How does a binder grip a surface that is both oily and charged? The site we consider, on an Hpt domain-containing protein from Ruminococcus sp., spans helices and a loop, with leucine, methionine and phenylalanine lying among arginine, lysine and glutamate. A partner has to cover nonpolar surface while leaving the polar groups either water or something else to pair with.

Here is the target: MITIEKLRDFGADVDDGLARCLEREDFYIMLVRKTIEDKRISLLEQQLKKGELTGAFDTAHELKGMYSNLALTPLTKPVTEMTELLRSRTDTDYTDLVNELKNKFERLCAL

We start from this nanobody: EVQLVESGGGLVQAGGSLRLSCVASGIILSKTILAWYRQPPGNERDWVATIYGDQTKYADSVKGRFTVSRDNAKNTLYLQMNSLEPEDTATYYCWDLYNMIWGQGTLVTVSS

In silico complex, binder last:
Amino acid sequence: MITIEKLRDFGADVDDGLARCLEREDFYIMLVRKTIEDKRISLLEQQLKKGELTGAFDTAHELKGMYSNLALTPLTKPVTEMTELLRSRTDTDYTDLVNELKNKFERLCAL
Amino acid sequence: EVQLVESGGGLVQAGGSLRLSCVASGIILSKTILAWYRQPPGNERDWVATIYGDQTKYADSVKGRFTVSRDNAKNTLYLQMNSLEPEDTATYYCWDLYNMIWGQGTLVTVSS
């Protein structure tokens, strides 16, 4: 069961997230659950493995927006770094960043 | 399909006012959680305000200067911006929190 305390322990800036959600815990938790159902991390990984850097930028940028709107800082951090590298279409090995994002996402899903 | 379309942006002098509109289709605005965000040039999107029913909340940087409202008959969300400052320069977006849908944005430029 996801709680505000579990989200804080995960590393989310829950005060910021709650403020954006009218200080309503039910709204914030509902929106976090929607992010858990999102499959775009897998899409991003596949795009990067294929070298599809323009698509990967779009996907990373969308993920960054979603996570930052909910103040999910542990996810926002690696995806922001990927987004900036992909903005310039940098062709490098993204494996460590993708693994960091996947690991943090698995921690969120386990709550 | 759900769409949000912002309008009303433009160039305004510091101290001036603007009213932004966000017209929605495919959803009933009175039944969703709505927000205004803004993205200053070269920066991330910042939260401005949220509205649900009669409840509103504002970011500290705009409190007392900006007012969010809704016209249910026109299915339209408004942002009244008063006492504008150059740091209010940004592309303004409306956001449906429940459906996670953004509008296309409208640019506001505040000159000194």
């Amino acid at each position: 069961m996801i709680t505000i305390e579990k989200l804080r322990d995960f590393g989310a800036d829950v005060d910021d997230g709650l403020a954006r959600c009218l200080e309503r815990e039910d709204f914030y938790i509902m929106l976090v659950r929607k992010t858990i159902e999102d499959k775009r991390i897998s899409l991003l990984e596949q795009q990067l493995k294929k070298g599809e850097l323009t698509g990967a930028f779009d996907t990373a940028h969308e993920l960054k927006g979603m996570y930052s709107n909910l103040a999910l800082t542990p996810l926002t951090k690696p995806v922001t770094e990927m987004t900036e590298l992909l903005r310039s279409r940098t062709d490098t090995d993204y494996t460590d960043l993708v693994n960091e994002l996947k690991n943090k996402f698995e921690r969120l899903c386990a709550l | 399909e759900v769409q949000l379309v912002e309008s009303g942006g433009g160039l305004v002098q510091a101290g001036g006012s603007l009213r932004l509109s966000c017209v929605a289709s495919g959803i009933i605005l009175s039944k969703t959680i709505l927000a205004w965000y803004r993205q200053p040039p070269g920066n991330e999107r910042d939260w401005v305000a949220t509205i649900y029913g009669d409840q509103t909340k504002y970011a500290d940087s705009v409190k007392g200067r900006f007012t969010v409202s809704r016209d249910n008959a026109k299915n339209t969300l408004y942002l009244q911006m008063n006492s504008l400052e150059p740091e209010d320069t940004a592309t303004y977006y409306c956001w449906d929190l429940y459906n996670m849908i953004w509008g296309q944005g409208t640019l506001v430029t505040v000159s000194s």

Every structure and outcome that follows is computed, and nothing has been measured. Nanobody residues are numbered sequentially along the chain, not by an antibody scheme. Each round mutates the best design so far, which we call the template.

At the outset, the binder's CDR1 loop meets target Phe27, CDR2 lies along target Arg20, Leu22 and Glu23, and CDR3 covers target Met30, Leu31 and Lys34. Framework residues join in too.

## Round 1

We begin with Ile51→Met, which is predicted to be tolerated. In CDR2, the isoleucine only grazes target Leu22 and the methionine finds no lasting partner, so there seems little to gain or lose. We keep the starting template.

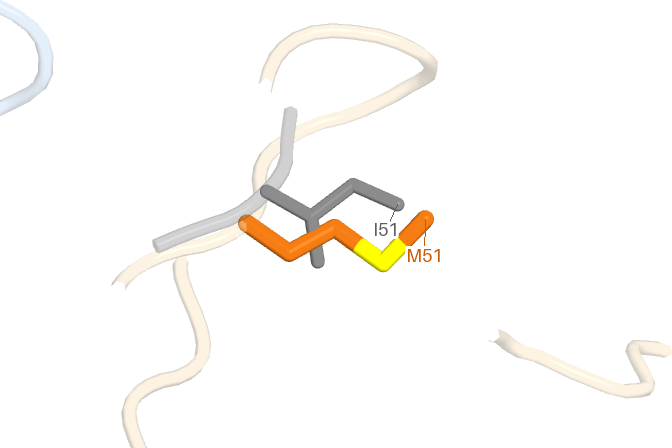
Ile51→Met, with the old side chain gray and the new one orange; target residues, blue in close-ups, are too distant to appear here. The close-ups each come from a single predicted structure, whose polar contacts are dashed; the text follows the consensus of the predictions, so the two can differ.

## Round 2

With Thr50→Ser + Tyr52→Phe, both in CDR2, predicted binding is weaker. Serine preserves threonine's hydrogen bond to the backbone of target Arg20 and its contact with Leu22. The ring at binder position 52, however, leaves target Leu22 and Phe27 for Arg24. Either mutation could be responsible, and neither is kept.

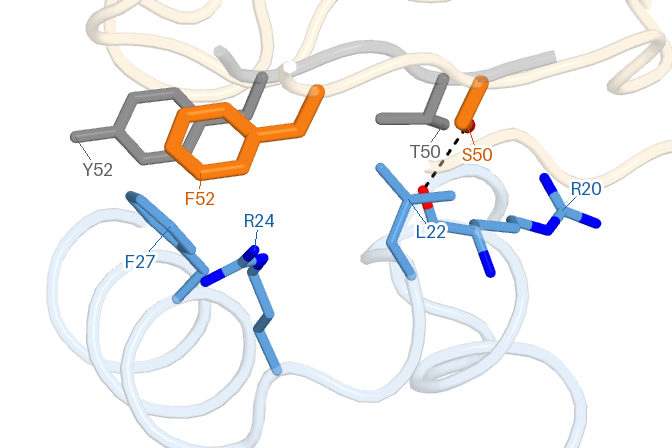
Thr50→Ser + Tyr52→Phe beside target Arg20, Leu22, Arg24 and Phe27.

## Round 3

Tyr52→Arg + Leu97→Ile is predicted to be severely damaging. A charge replaces the ring lying against target Leu22 and Phe27, while the CDR3 side chain on target Leu31 changes its branching. No reliable bound arrangement emerges, so contacts cannot tell us which matters more.

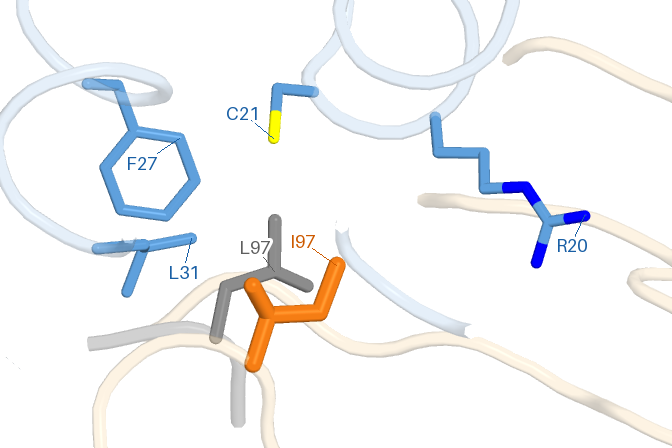
Leu97→Ile among target Arg20, Cys21, Phe27 and Leu31.

## Round 4

Next comes Thr50→Tyr, and the modelled interaction gets much weaker. The binder can no longer be placed with confidence. Threonine sits close enough to bond to the backbone of target Arg20, so a ring probably has too little room.

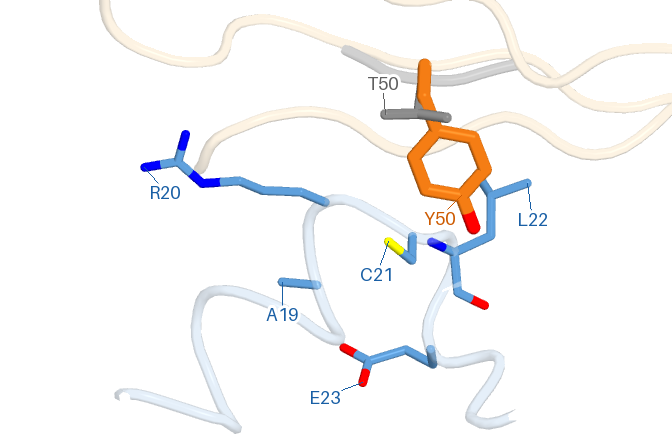
Thr50→Tyr, overlaid on the template's pose, with target Ala19 through Glu23.

## Round 5

Gly53→Glu + Met100→Phe is predicted to be advantageous. In CDR3, methionine touches target Leu31 and Lys34; phenylalanine keeps both and reaches Thr35, Met66 and Leu70. Binder Tyr98 also picks up target Lys34.

A broad ring covering more nonpolar surface is the likely explanation, since position 53 in CDR2 has no stable target contact before or after. Still, the mutations are not tested separately, and both enter the template.

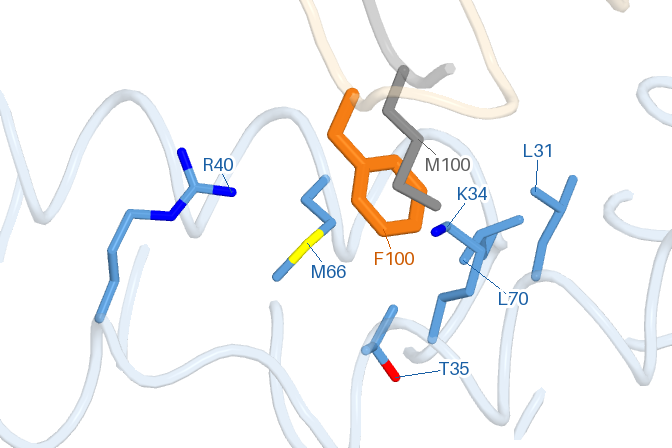
Met100→Phe with target Leu31, Lys34, Thr35, Arg40, Met66 and Leu70.

## Round 6

Tyr98→Phe makes predicted binding weaker. Without its hydroxyl, this CDR3 ring stays on target Met30 but loses Lys34. That contact may help in this setting, and the template keeps its tyrosine.

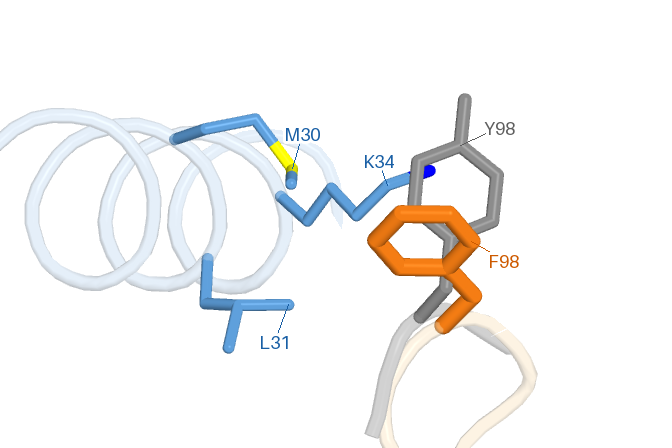
Tyr98→Phe near target Met30, Leu31 and Lys34.

## Round 7

With Trp95→Tyr, the modelled interaction gets stronger. Either ring at this CDR3 position rests against target Asn69, but tyrosine also hydrogen-bonds to it, a plausible benefit beside a polar amide. Elsewhere, binder Gln55 gains a hydrogen bond to target Arg24, while binder Tyr37 loses its bond to target Arg20. Tyr95 is carried forward.

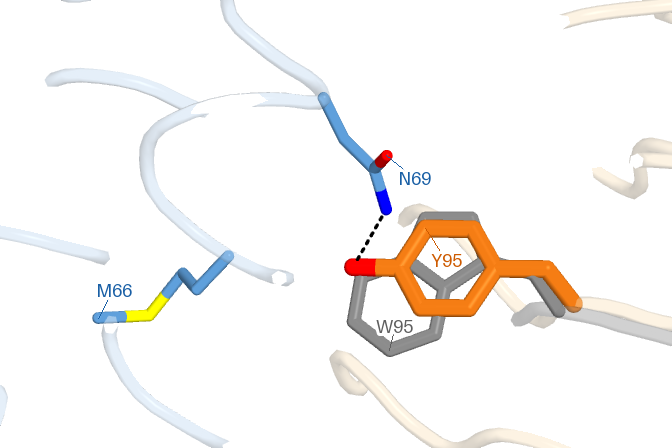
Trp95→Tyr beside target Met66 and Asn69.

## Round 8

Thr50→Trp is predicted to be highly damaging. As with tyrosine here, we obtain no trustworthy pose. The result strengthens the inference that threonine's space against target Arg20 and Leu22 cannot hold an aromatic ring.

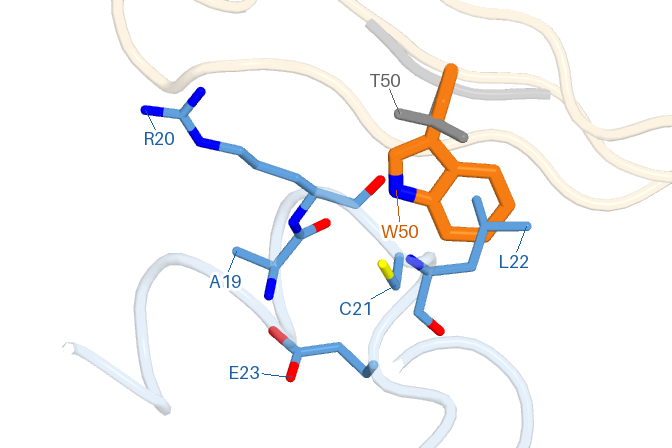
Thr50→Trp, superimposed on the template's pose, with target Ala19 through Glu23.

## Round 9

For Ile33→Val + Thr50→Val, predicted binding is far weaker. Val33, in CDR1, still touches target Phe27. Val50 still touches target Leu22, but has no hydroxyl to offer the Arg20 backbone. Binder Trp47 loses target Ala19, and a new salt bridge from binder Glu53 to target Arg24 does not rescue the design. It is tempting to blame the missing hydrogen bond, but a paired change cannot establish that.

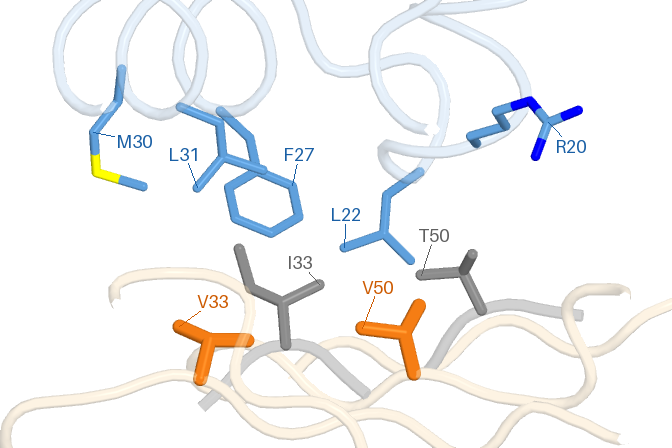
Ile33→Val + Thr50→Val with target Arg20, Leu22, Phe27, Met30 and Leu31.

## Round 10

Leu97→Phe gives stronger predicted binding. Where leucine meets only target Leu31, the ring extends to Asn69 and Leu70, apparently filling space between helices. Binder Tyr37 regains its hydrogen bond to target Arg20, although binder Lys57 loses its packing against target Glu23. Phe97 joins the template.

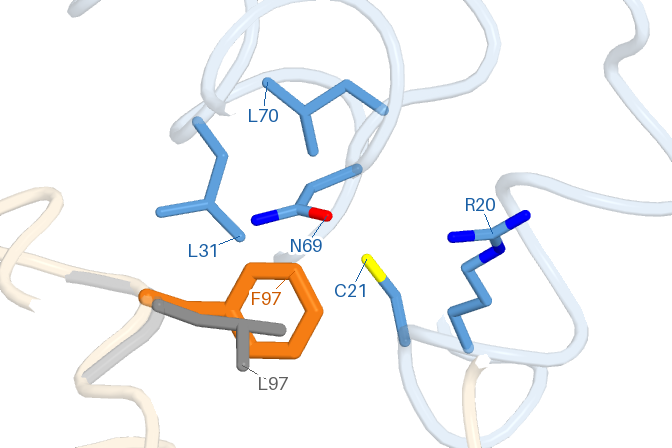
Leu97→Phe among target Arg20, Cys21, Leu31, Asn69 and Leu70.

## Round 11

With Tyr52→Asn + Phe100→Ile, the modelled interaction gets far weaker. Two binder rings disappear together, one from target Phe27 and the other from target Lys34, Thr35 and Met66. Lost packing is a reasonable guess, but the pose is too uncertain to check it.

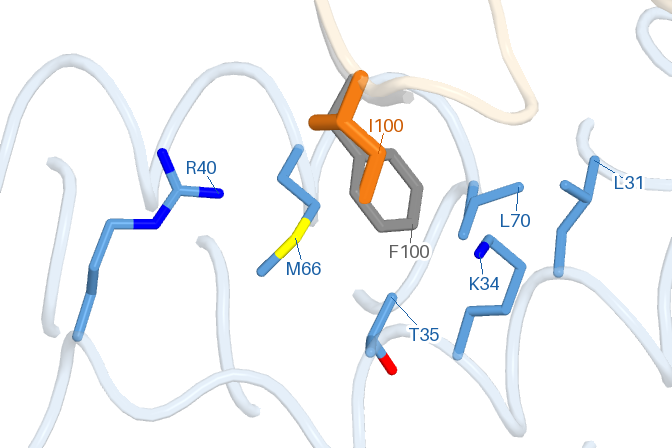
Phe100→Ile, laid onto the template's pose, near target Lys34, Thr35 and Met66.

## Round 12

Ile33→Val, now alone, is predicted to be severely damaging. The contact with target Phe27 survives, and binder Lys57 slips off target Leu22, which hardly explains so large an effect. Perhaps isoleucine's extra carbon seats the loop more snugly. Notice that this mutation could account for round 9 by itself.

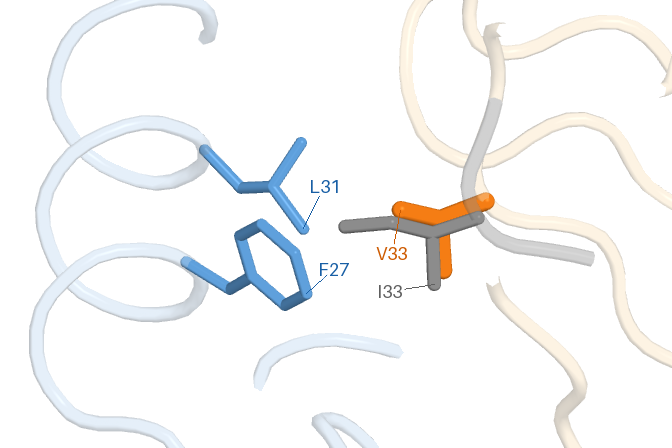
Ile33→Val beside target Phe27 and Leu31.

## Round 13

Ile33→Thr + Phe100→Asp leaves predicted binding much weaker. Thr33 keeps target Phe27 and adds a hydrogen bond to Arg24. Asp100 forms a salt bridge with target Arg40, but gives up the ring's contacts with Lys34, Thr35 and Met66. Binder Tyr52 also leaves target Phe27, and binder Gln55 loses its bond to target Arg24. The new polar pairings seem a poor exchange for the packing they replace.

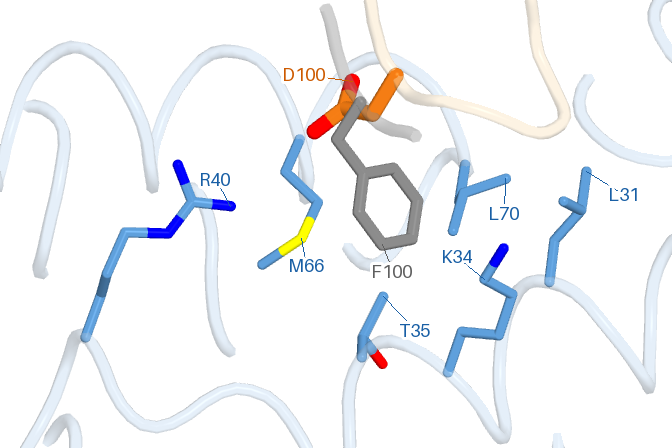
Phe100→Asp with target Lys34, Thr35, Arg40 and Met66.

## Round 14

Tyr52→Phe by itself is predicted to be tolerated. Both rings lie against target Phe27, suggesting that the hydroxyl is dispensable here. With no clear gain, the template retains tyrosine.

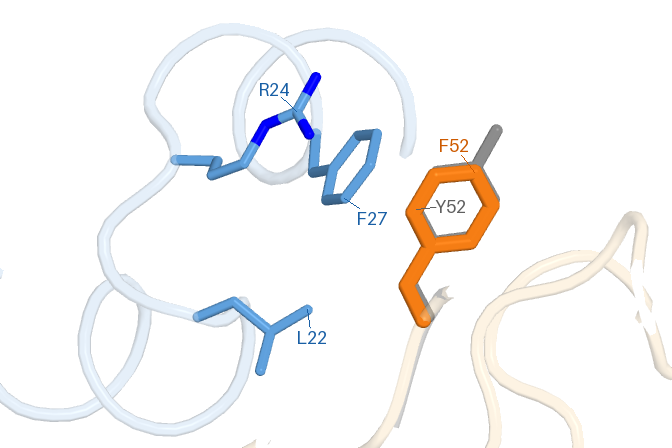
Tyr52→Phe near target Leu22, Arg24 and Phe27.

## Round 15

After Phe97→Trp, the modelled interaction gets much weaker. Tryptophan keeps target Leu31, Asn69 and Leu70 and adds Arg20 and Cys21. But look at the cost: binder Tyr37 loses its hydrogen bond to target Arg20, and binder Trp47 and Lys57 lose target Ala19 and Leu22, respectively. The larger ring may be wedging the neighbouring interface apart.

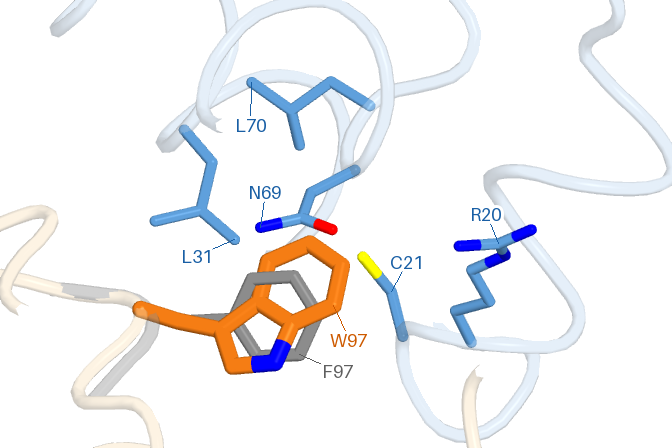
Phe97→Trp among target Arg20, Cys21, Leu31, Asn69 and Leu70.

## Round 16

Tyr52→Phe + Tyr95→Trp is predicted to be advantageous, and both mutations enter the template. Phe52 stays on target Phe27. Trp95 gives up the hydrogen bond to target Asn69 but rests against both Asn69 and Met66, and binder Lys57 again packs against target Glu23.

Because Tyr52→Phe alone is neutral on the same template, the gain points to Trp95, alone or together with Phe52. Yet this reverses round 7. Phe97 has arrived in between, so the preferred ring may depend on its neighbours.

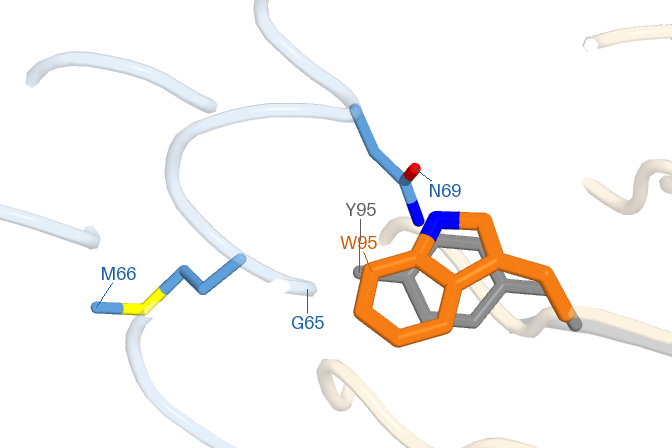
Tyr95→Trp beside target Gly65, Met66 and Asn69.

## Round 17

We return to Tyr98→Phe, and predicted binding is essentially unchanged. The ring holds target Met30 and trades Lys34 for Leu31. That replacement contact, absent in round 6, may offset the loss. The template keeps Tyr98.

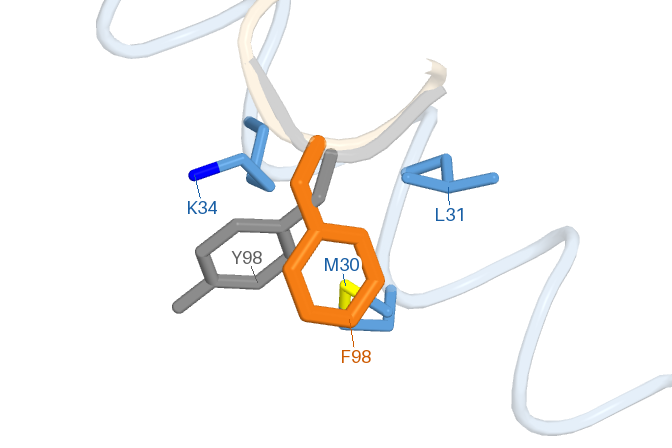
Tyr98→Phe with target Met30, Leu31 and Lys34.

## Round 18

Lys57→Tyr + Phe97→Asn is predicted to be very damaging. The pair removes the CDR2 charge that pairs with target Glu23 and puts a small amide where a ring meets target Leu31, Asn69 and Leu70. Either could be costly, and there is no dependable pose to help us decide.

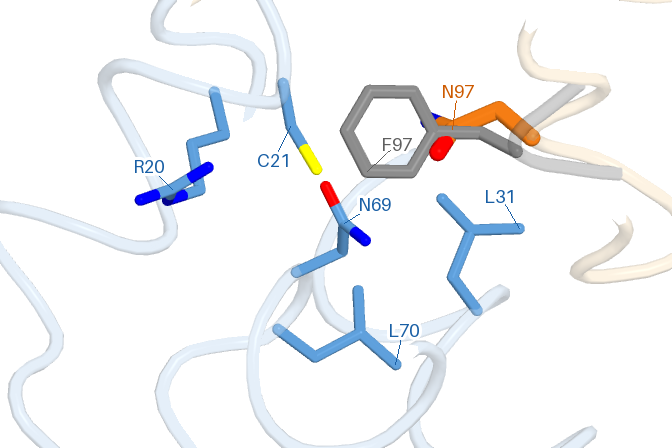
Phe97→Asn near target Leu31, Asn69 and Leu70.

## Round 19

Lys57→Asn is predicted to be tolerated. The salt bridge to target Glu23 goes, but asparagine stays against target Leu22 and hydrogen-bonds to the Ala19 backbone. One polar contact apparently substitutes for another, and the template is unchanged.

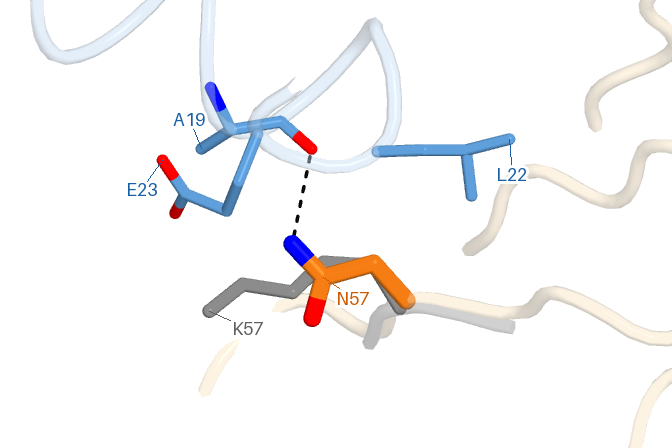
Lys57→Asn beside target Ala19, Leu22 and Glu23.

## The design and its lessons

The best design is the template from round 16, with far stronger predicted binding than the start and a confidently modelled interface. Its net changes are Tyr52→Phe + Gly53→Glu + Leu97→Phe + Met100→Phe.

Here is its sequence: EVQLVESGGGLVQAGGSLRLSCVASGIILSKTILAWYRQPPGNERDWVATIFEDQTKYADSVKGRFTVSRDNAKNTLYLQMNSLEPEDTATYYCWDFYNFIWGQGTLVTVSS

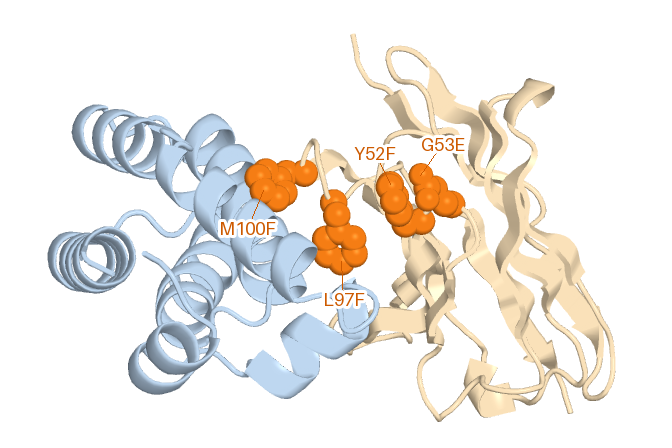
The whole final complex, with the target pale blue, the binder pale orange and the side chains that differ from the start as orange spheres.

So what does this target want? The predictions favor an aromatic CDR3 spread across its helices: binder Phe97 on target Leu31, Asn69 and Leu70, and binder Phe100 on target Lys34, Thr35 and Met66. Binder position 95 takes tryptophan or tyrosine against target Asn69, depending on context. At position 98, over target Met30, tyrosine does at least as well as phenylalanine.

Around target Phe27, they favor isoleucine at binder position 33 and phenylalanine or tyrosine at 52. The compact binder Thr50 suits the backbone of target Arg20, while binder position 57 accepts lysine or asparagine. Framework Tyr37, Trp47 and Trp102 add contacts around target Ala19, Arg20 and Asn69, and binder Glu44 pairs with target Lys64, though near the like-charged Glu84. None of those framework positions is tested by mutation.

The predictions argue against large rings at binder position 50, tryptophan at 97 and shortening Ile33. They also disfavor designs that trade the rings at 52, 97 or 100 for amide or charged side chains, although that evidence comes only from paired mutations. Above all, they favor nonpolar side chains sized to the space available, adding contact without displacing their neighbours.